# Designing a nanobody against YqfC

Our target is the sporulation protein YqfC from Eubacterium.

Target sequence: MKVNIDSVLRNLDLPSDVVEYFPKISIISNLRLLIENHKGIKLYTEKEIIVKCKKFNIEISGSELFIREITDEYIYIFGIVENIKYSMWE

Starting nanobody: QVQLVESGGGPVEAGGSLRLSCAASGRTSSNHFFAWFRQAPGKEREFLSVLIWTGAPLSIADSVKGRFTMSRDPAKITVYLQMNGLKPEDTAVYYCAAARRYDYDGQSEESLYDDWGQGTQVTVSS

Predicted structure:
């Protein structure tokens, strides 16, 4: 029996923002970041914003960074983004 | 700097509710962080809650979680502390504070906050 790689990848690509484990990051150029399903802010400076998630943090580095809007559902970040890094939980 | 004026304190019976207000003026911005602290007689100031002006509350202390809620009025430069289920142990002077940066691990440290109000007294009778 031959396993179809495309079928396996489609099945593994099921998580959506309705699954509470999975934050979603949307990026427009290096200027706009939208992060959904967050657990708040760990650090905020004009050069670095660290967003908490359930199992990891999202570290955004850059210049002139600021939070345009934050709700329980999302964080919208403006500025010049230079680096996006995951800080693994454990 | 930011000038902060608290109001809404006063005497209240145990189990009752109060809503404190903090009016901000001066050099404010949408990225200011606003916090509530309190200081009971003979004790150090205790962190209660913090929010960013452009969004929802970021943190609330475990000692008051479920009873106190911080909020803001989008139409004004005003933040609130809604206090429910008040206990005699909540008797304190309540302070509003403002900062231009935020550090989750340091949020309870007074030095993070640049500007402070003069405080409003809350007295809870048994």
């Amino acid at each position: 029996m031959k396993v179809n790689i495309d079928s396996v990848l489609r099945n593994l690509d099921l998580p959506s923002d309705v699954v509470e484990y999975f934050p979603k990051i949307s990026i427009i150029s290096n200027l706009r970041l939208l992060i959904e399903n967050h657990k708040g802010i760990k650090l905020y400076t004009e050069k670095e914003i660290i967003v908490k998630c359930k199992k990891f943090n999202i570290e955004i580095s850059g210049s002139e960074l600021f939070i345009r809007e934050i709700t329980d559902e999302y964080i919208y970040i403006f500025g010049i983004v230079e680096n996006i890094k995951y800080s693994m939980w454990e | 700097q930011v000038q902060l004026v608290e109001s809404g304190g006063g005497p209240v019976e145990a189990g009752g509710s109060l809503r404190l207000s903090c009016a901000a003026s001066g050099r404010t911005s949408s990225n200011h962080f606003f916090a509530w602290f309190r200081q009971a007689p003979g004790k150090e100031r205790e962190f209660l809650s913090v929010l960013i002006w452009t969004g929802a509350p970021l943190s609330i202390a475990d000692s008051v979680k479920g009873r106190f809620t911080m909020s803001r009025d989008p139409a004004k430069i005003t933040v609130y502390l809604q206090m429910n289920g008040l206990k005699p142990e909540d008797t304190a002077v309540y302070y509003c504070a403002a900062a231009r940066r935020y550090d989750y691990d340091g949020q309870s440290e007074e030095s993070l906050y640049d500007d402070w109000g003069q405080g409003t007294q809350v007295t809870v009778s048994s």

Every structure and binding outcome here is computed, and none has been measured in an experiment.

## Around the three CDR loops

We begin with R101G+Y102K, two swaps in the binder's CDR3, numbering straight along the chain rather than by an antibody scheme. In terms of predicted binding, the pair makes the binder inferior to the starting design. We lose an arginine and an aromatic ring, and put in a flexible glycine and a lysine. Neither version can be placed on the target with confidence, so contacts cannot explain the result, and we cannot blame either swap alone. The starting design remains the current lead.

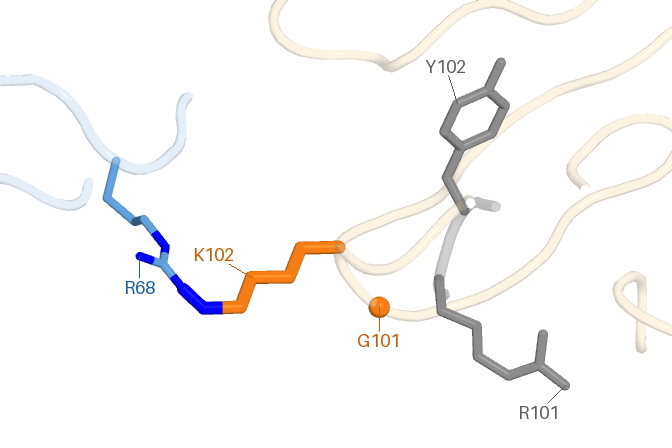
R101G+Y102K near target Arg68, with the old binder laid onto the new pose, old side chains in gray, new ones in orange and target residues in blue. The close-ups each come from a single predicted structure, whose polar contacts are dashed; the description keeps to bonds found in a majority of the models.

Here's what S30R, in CDR1, does to this binder: it raises predicted affinity. With a long, positively charged arginine replacing the small serine, the binder now has a pose we can interpret. Yet its Arg30 makes no consistent contact with the target, so the reason for the gain is unclear. We carry S30R forward.

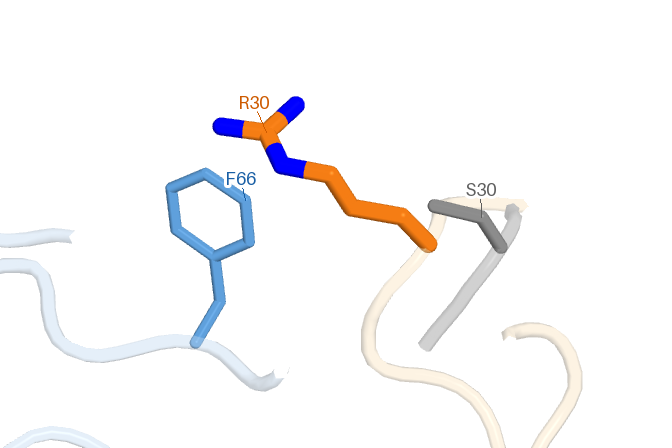
S30R in the binder, shown with target Phe66.

Next we assess G55T in CDR2, and the modelled binder underperforms the current lead by a wide margin. Binder Gly55 only grazes target Ile70, and with threonine there the binder has no reliable placement. Glycine takes little room and allows backbone angles that a branched residue resists, so the loop may need either property. We keep the glycine.

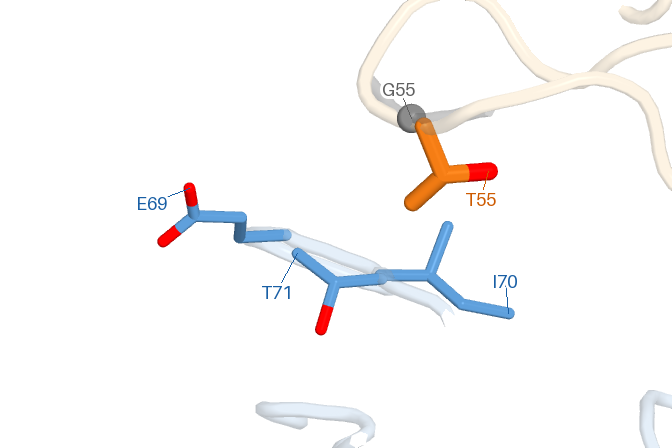
G55T, with the variant laid onto the earlier design's pose beside target Glu69, Ile70 and Thr71.

The F33V mutation, back in CDR1, boosts predicted affinity for the target. Binder Phe33 rests against target Tyr44, whereas the smaller valine has no lasting contact. Elsewhere, binder Asn31 gains a hydrogen bond to the backbone of target Leu65, and binder Leu58 comes away from target Ile41. Removing the bulky ring perhaps lets the loops settle differently. The current lead now carries S30R+F33V.

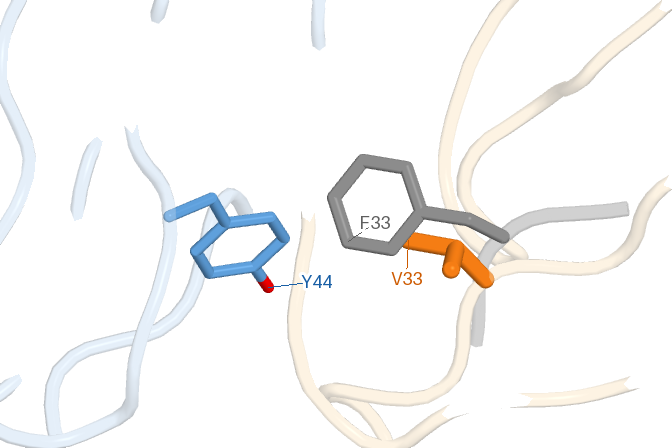
F33V in the binder, shown with target Tyr44.

## The Tyr44 strand and its surroundings

Now Y102T in CDR3: a far worse binder, by prediction. Binder Tyr102 does two jobs. It packs against target Ile41, and its backbone hydrogen-bonds to the backbone of target Tyr44, which lies in a strand. Threonine could in principle make the same backbone bond, but the variant has no dependable pose. That suggests the large side chain helps hold this stretch of the loop in place.

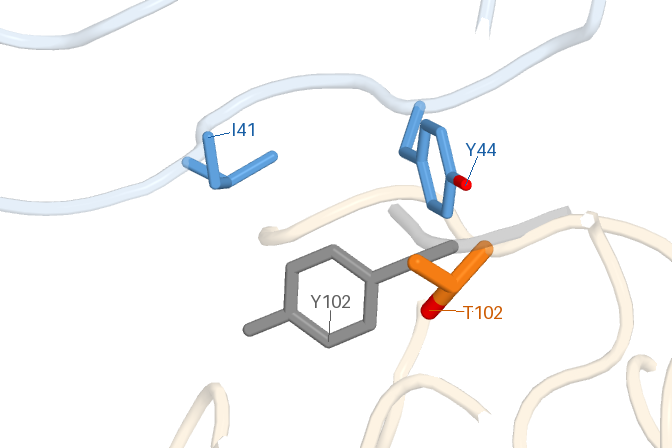
Y102T in the binder, shown with target Ile41 and Tyr44.

What about R30S, which restores the original serine in CDR1? For binding the target, the prediction puts it below the current lead. In that lead, binder Arg30 lies against target Phe66, and its backbone hydrogen-bonds to target Tyr44. Serine still touches Phe66, but that hydrogen bond goes, as does the one from binder Asn31 to target Leu65. The long arginine side chain may help position CDR1, and it stays.

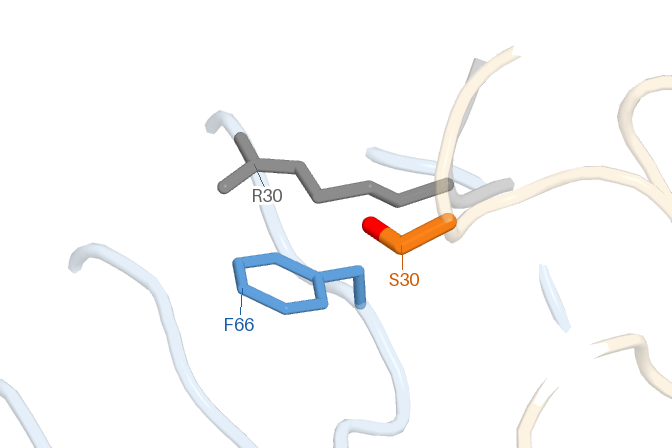
R30S in the binder, shown with target Phe66.

Here's what Y104I does in CDR3: it lowers computed affinity. Binder Tyr104 packs against target Lys42, and the two are also joined by a backbone hydrogen bond. Isoleucine keeps both interactions, so the contacts alone don't account for the drop. Possibly a flat ring suits the long lysine side chain better than a branched aliphatic group does.

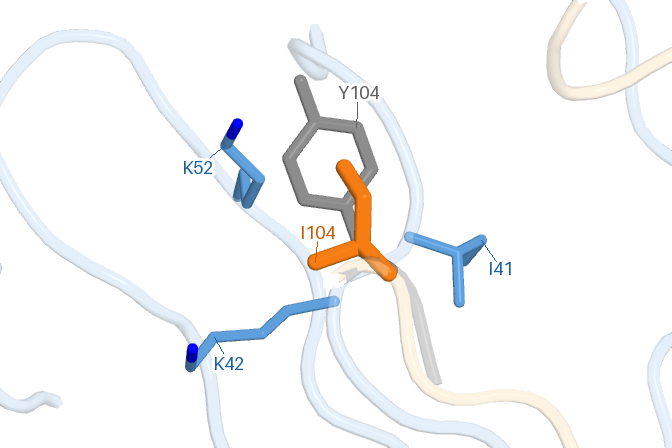
Y104I in the binder, shown with target Ile41, Lys42 and Lys52.

When we assess Y102S, the binder is predicted to fall far short of the current lead. Serine has a hydroxyl, as tyrosine does, but almost no nonpolar surface to offer target Ile41. The pose becomes uncertain, and with it the backbone pairing to target Tyr44. A hydroxyl on a short side chain seems a poor substitute for the ring.

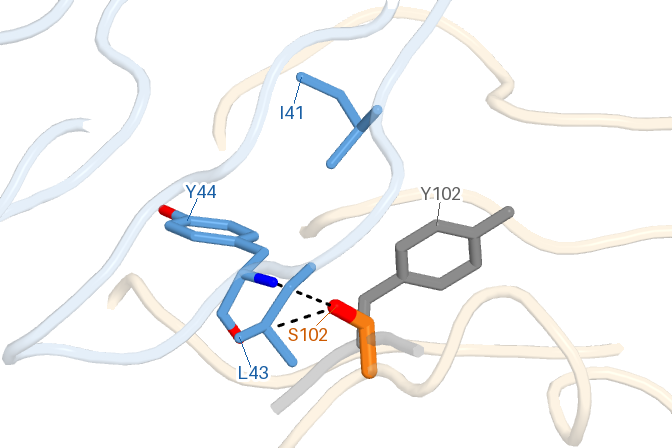
Y102S in the binder, shown with target Ile41, Leu43 and Tyr44.

The double swap I52V+D103W, spanning CDR2 and CDR3, compromises predicted affinity. Binder Val52 keeps isoleucine's contact with target Tyr44 and adds target Ile67, while binder Trp103 sits on target Leu43, as the aspartate does. Elsewhere, binder Val33 reaches target Tyr44, binder Thr54 leans on target Arg68, and binder Ala56 forms a backbone hydrogen bond with target Ile70. Notice that the design gains contacts and still fares worse. They don't explain the loss, and this step cannot tell us which swap causes it, so neither is kept.

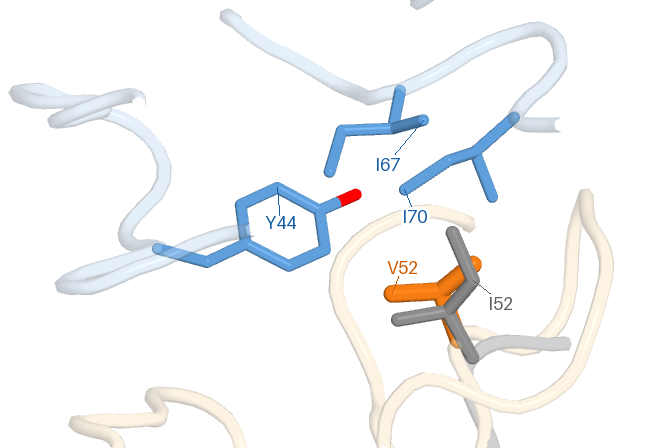
The binder's I52V swap, shown with target Tyr44, Ile67 and Ile70.

Then Y102I: a much worse binder in the model. Isoleucine is hydrophobic and might seem a natural partner for target Ile41. But where tyrosine gives us that packing and the backbone bond to target Tyr44, isoleucine leaves the binder without a settled position. Nonpolar character is apparently not enough, and shape or reach probably matters too.

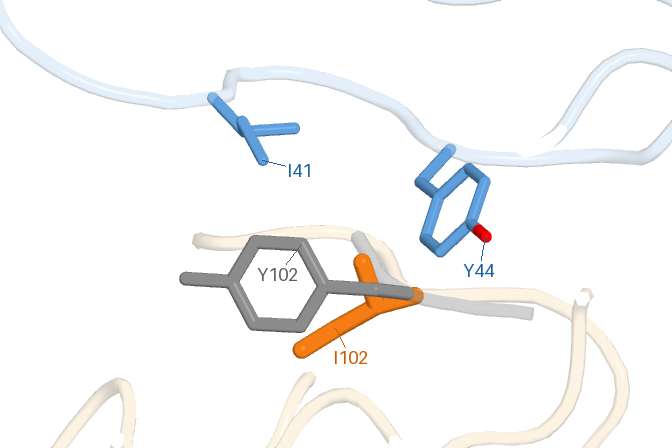
Y102I in the binder, shown with target Ile41 and Tyr44.

## Where CDR2 and CDR3 meet the strands

We move to T54R in CDR2, which makes the binder far inferior to the current lead in predicted binding. Binder Thr54 hydrogen-bonds to the backbone of target Ile67, a job well suited to a short polar residue lying close to a strand. With arginine, no trustworthy pose emerges. It may be too long for the space, or its charge may be unwelcome near target Arg68.

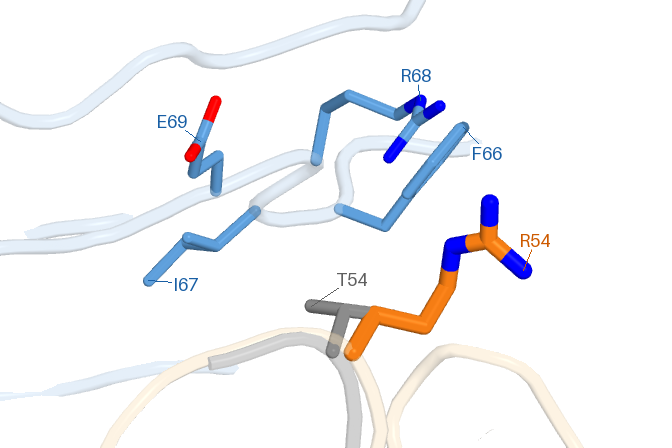
T54R in the binder, shown with target Phe66, Ile67, Arg68 and Glu69.

And what does D105F do in CDR3? It sharply lowers expected affinity. Binder Asp105 forms a salt bridge with target Lys42. Phenylalanine still packs against that lysine, but has no negative charge to pair with it. Since contact survives while the salt bridge disappears, the charge pairing is probably what counts.

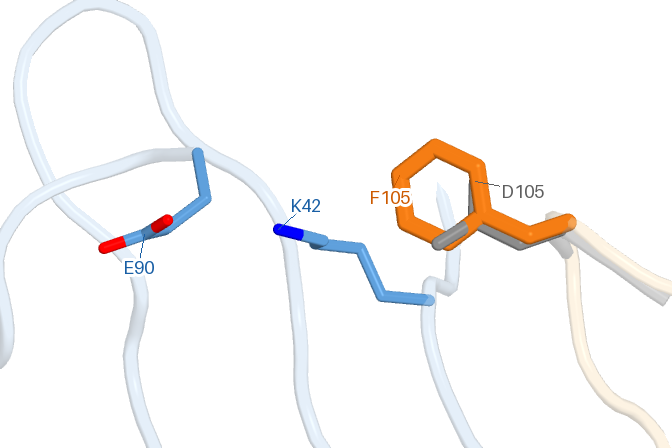
D105F in the binder, shown with target Lys42 and Glu90.

We assess A56V in CDR2, and the modelled binder performs about like the current lead. Binder Ala56 just brushes target Ile70, and the larger valine packs against it more fully. The two nonpolar side chains are compatible, but the closer contact brings no clear benefit. We stay with alanine.

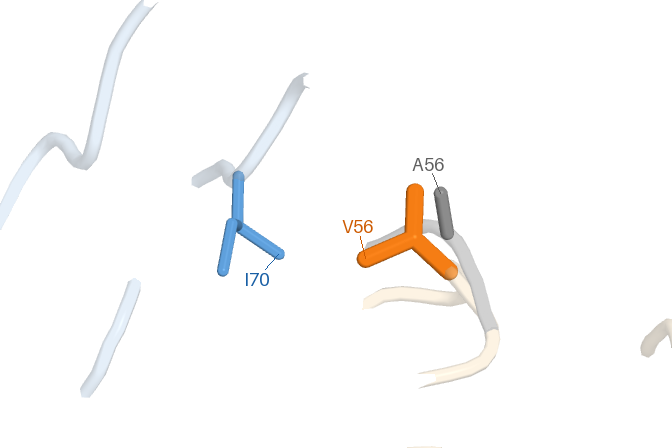
A56V in the binder, shown with target Ile70.

The Y104P mutation in CDR3 severely compromises predicted affinity. Proline packs against target Ile41 and Lys42, but tyrosine's backbone hydrogen bond with Lys42 is gone. Binder Asp105 also loses its salt bridge to that lysine, and binder Asn31 its bond to target Leu65, although binder Val33 gains contact with target Tyr44. Proline has no backbone NH and restricts the shape of a loop. That may be why it costs more than isoleucine, which preserves the backbone bond.

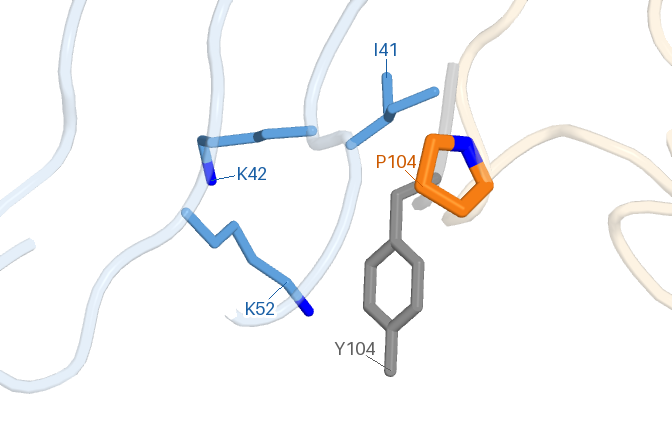
Y104P in the binder, shown with target Ile41, Lys42 and Lys52.

Back in CDR2, T54K: a far weaker predicted binder. We give up threonine's hydrogen bond to the backbone of target Ile67, and we can no longer say where the binder sits. Lysine thus behaves like arginine here. Because both are long and positive, these steps cannot separate a problem of size from one of charge.

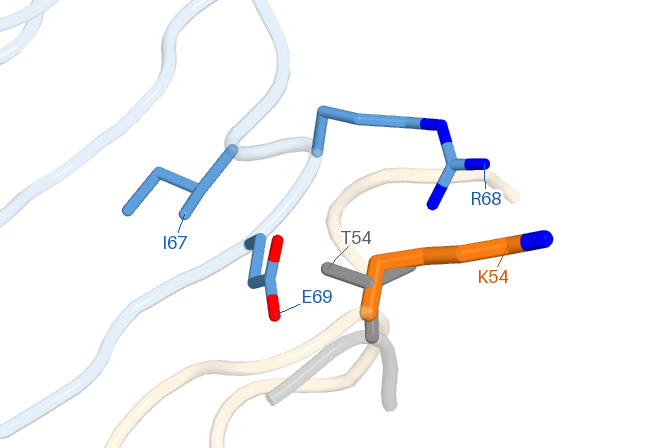
T54K, with the variant laid onto the earlier design's pose beside target Ile67, Arg68 and Glu69.

As for Y102V in CDR3, its computed binding is greatly inferior to that of the current lead. Tyrosine's contacts with target Ile41 and Tyr44 again give way to an unresolved pose. Valine, threonine and isoleucine all branch close to the backbone, but unbranched serine also fares very poorly, so the missing ring is the simpler explanation.

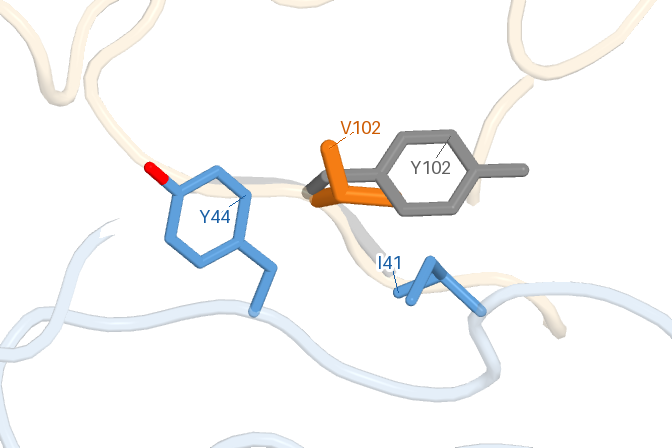
Y102V in the binder, shown with target Ile41 and Tyr44.

Here's what P57L+Y102F, in CDR2 and CDR3, does to this binder: it raises predicted affinity. Binder Phe102 keeps the packing against target Ile41 and the backbone bond with target Tyr44, and now packs against Tyr44 as well. Binder Leu57 lightly touches target Ile70, where proline has no regular contact.

The neighbors adjust too. Binder Val33 meets target Tyr44, binder Leu58 returns to target Ile41, and binder Thr54 moves its hydrogen bond from the backbone of target Ile67 to that of Arg68. The ring may fit better without its hydroxyl, or removing proline may free CDR2. The swaps come together, so we credit neither alone and carry both forward.

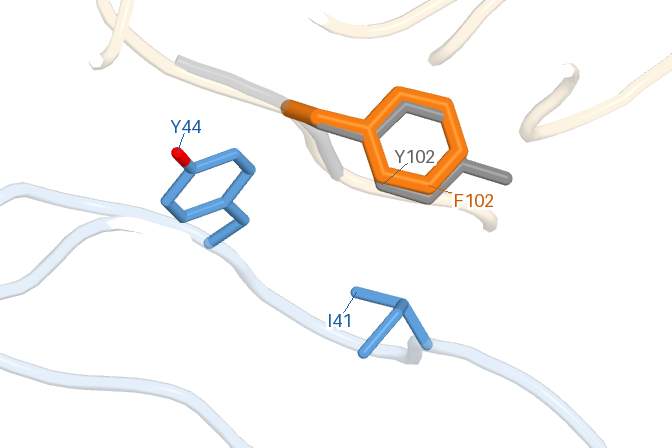
The binder's Y102F swap, shown with target Ile41 and Tyr44.

## The whole interface

Our best design is therefore S30R+F33V+P57L+Y102F. It is predicted to bind far better than the starting nanobody, though confidence in its modelled interface is only moderate.

Final sequence: QVQLVESGGGPVEAGGSLRLSCAASGRTSRNHVFAWFRQAPGKEREFLSVLIWTGALLSIADSVKGRFTMSRDPAKITVYLQMNGLKPEDTAVYYCAAARRFDYDGQSEESLYDDWGQGTQVTVSS

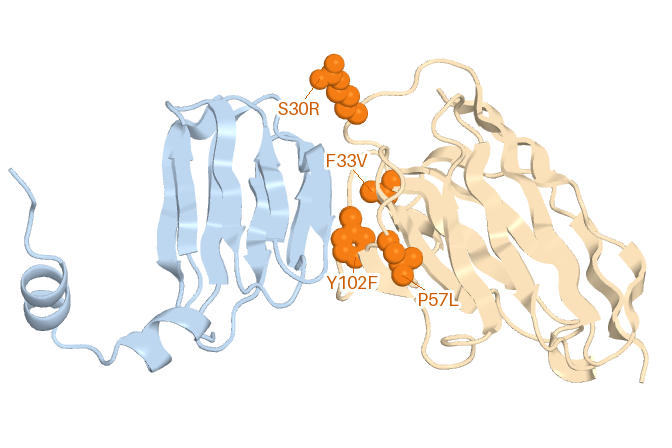
The final complex, with the target in pale blue, the binder in pale orange and the side chains changed by S30R+F33V+P57L+Y102F as orange spheres.

So what does this target want? The predictions favor a CDR3 that pairs its backbone with a target strand, binder Phe102 with target Tyr44 and binder Tyr104 with target Lys42. They favor an aromatic ring at binder position 102, against target Ile41 and Tyr44, and tyrosine over isoleucine or proline at 104. They also favor a negative charge at 105 to meet target Lys42. In the final model, binder Arg100 adds a salt bridge to target Glu46 and binder Asp103 rests on target Leu43, though no step isolates either.

In CDR2, the predictions favor glycine at 55 and a short hydrogen-bonding threonine at 54. Around them, the binder's nonpolar Ile52, Ala56 and Leu58 cover target Ile67, Ile70 and Ile41. In CDR1, they favor arginine at 30, against target Phe66, and valine over phenylalanine at 33, which joins binder Asn31 on target Tyr44.

The binder swaps to avoid, on these predictions, are small or aliphatic residues at 102, proline at 104, loss of the acid at 105, long positive side chains at 54 and threonine at 55.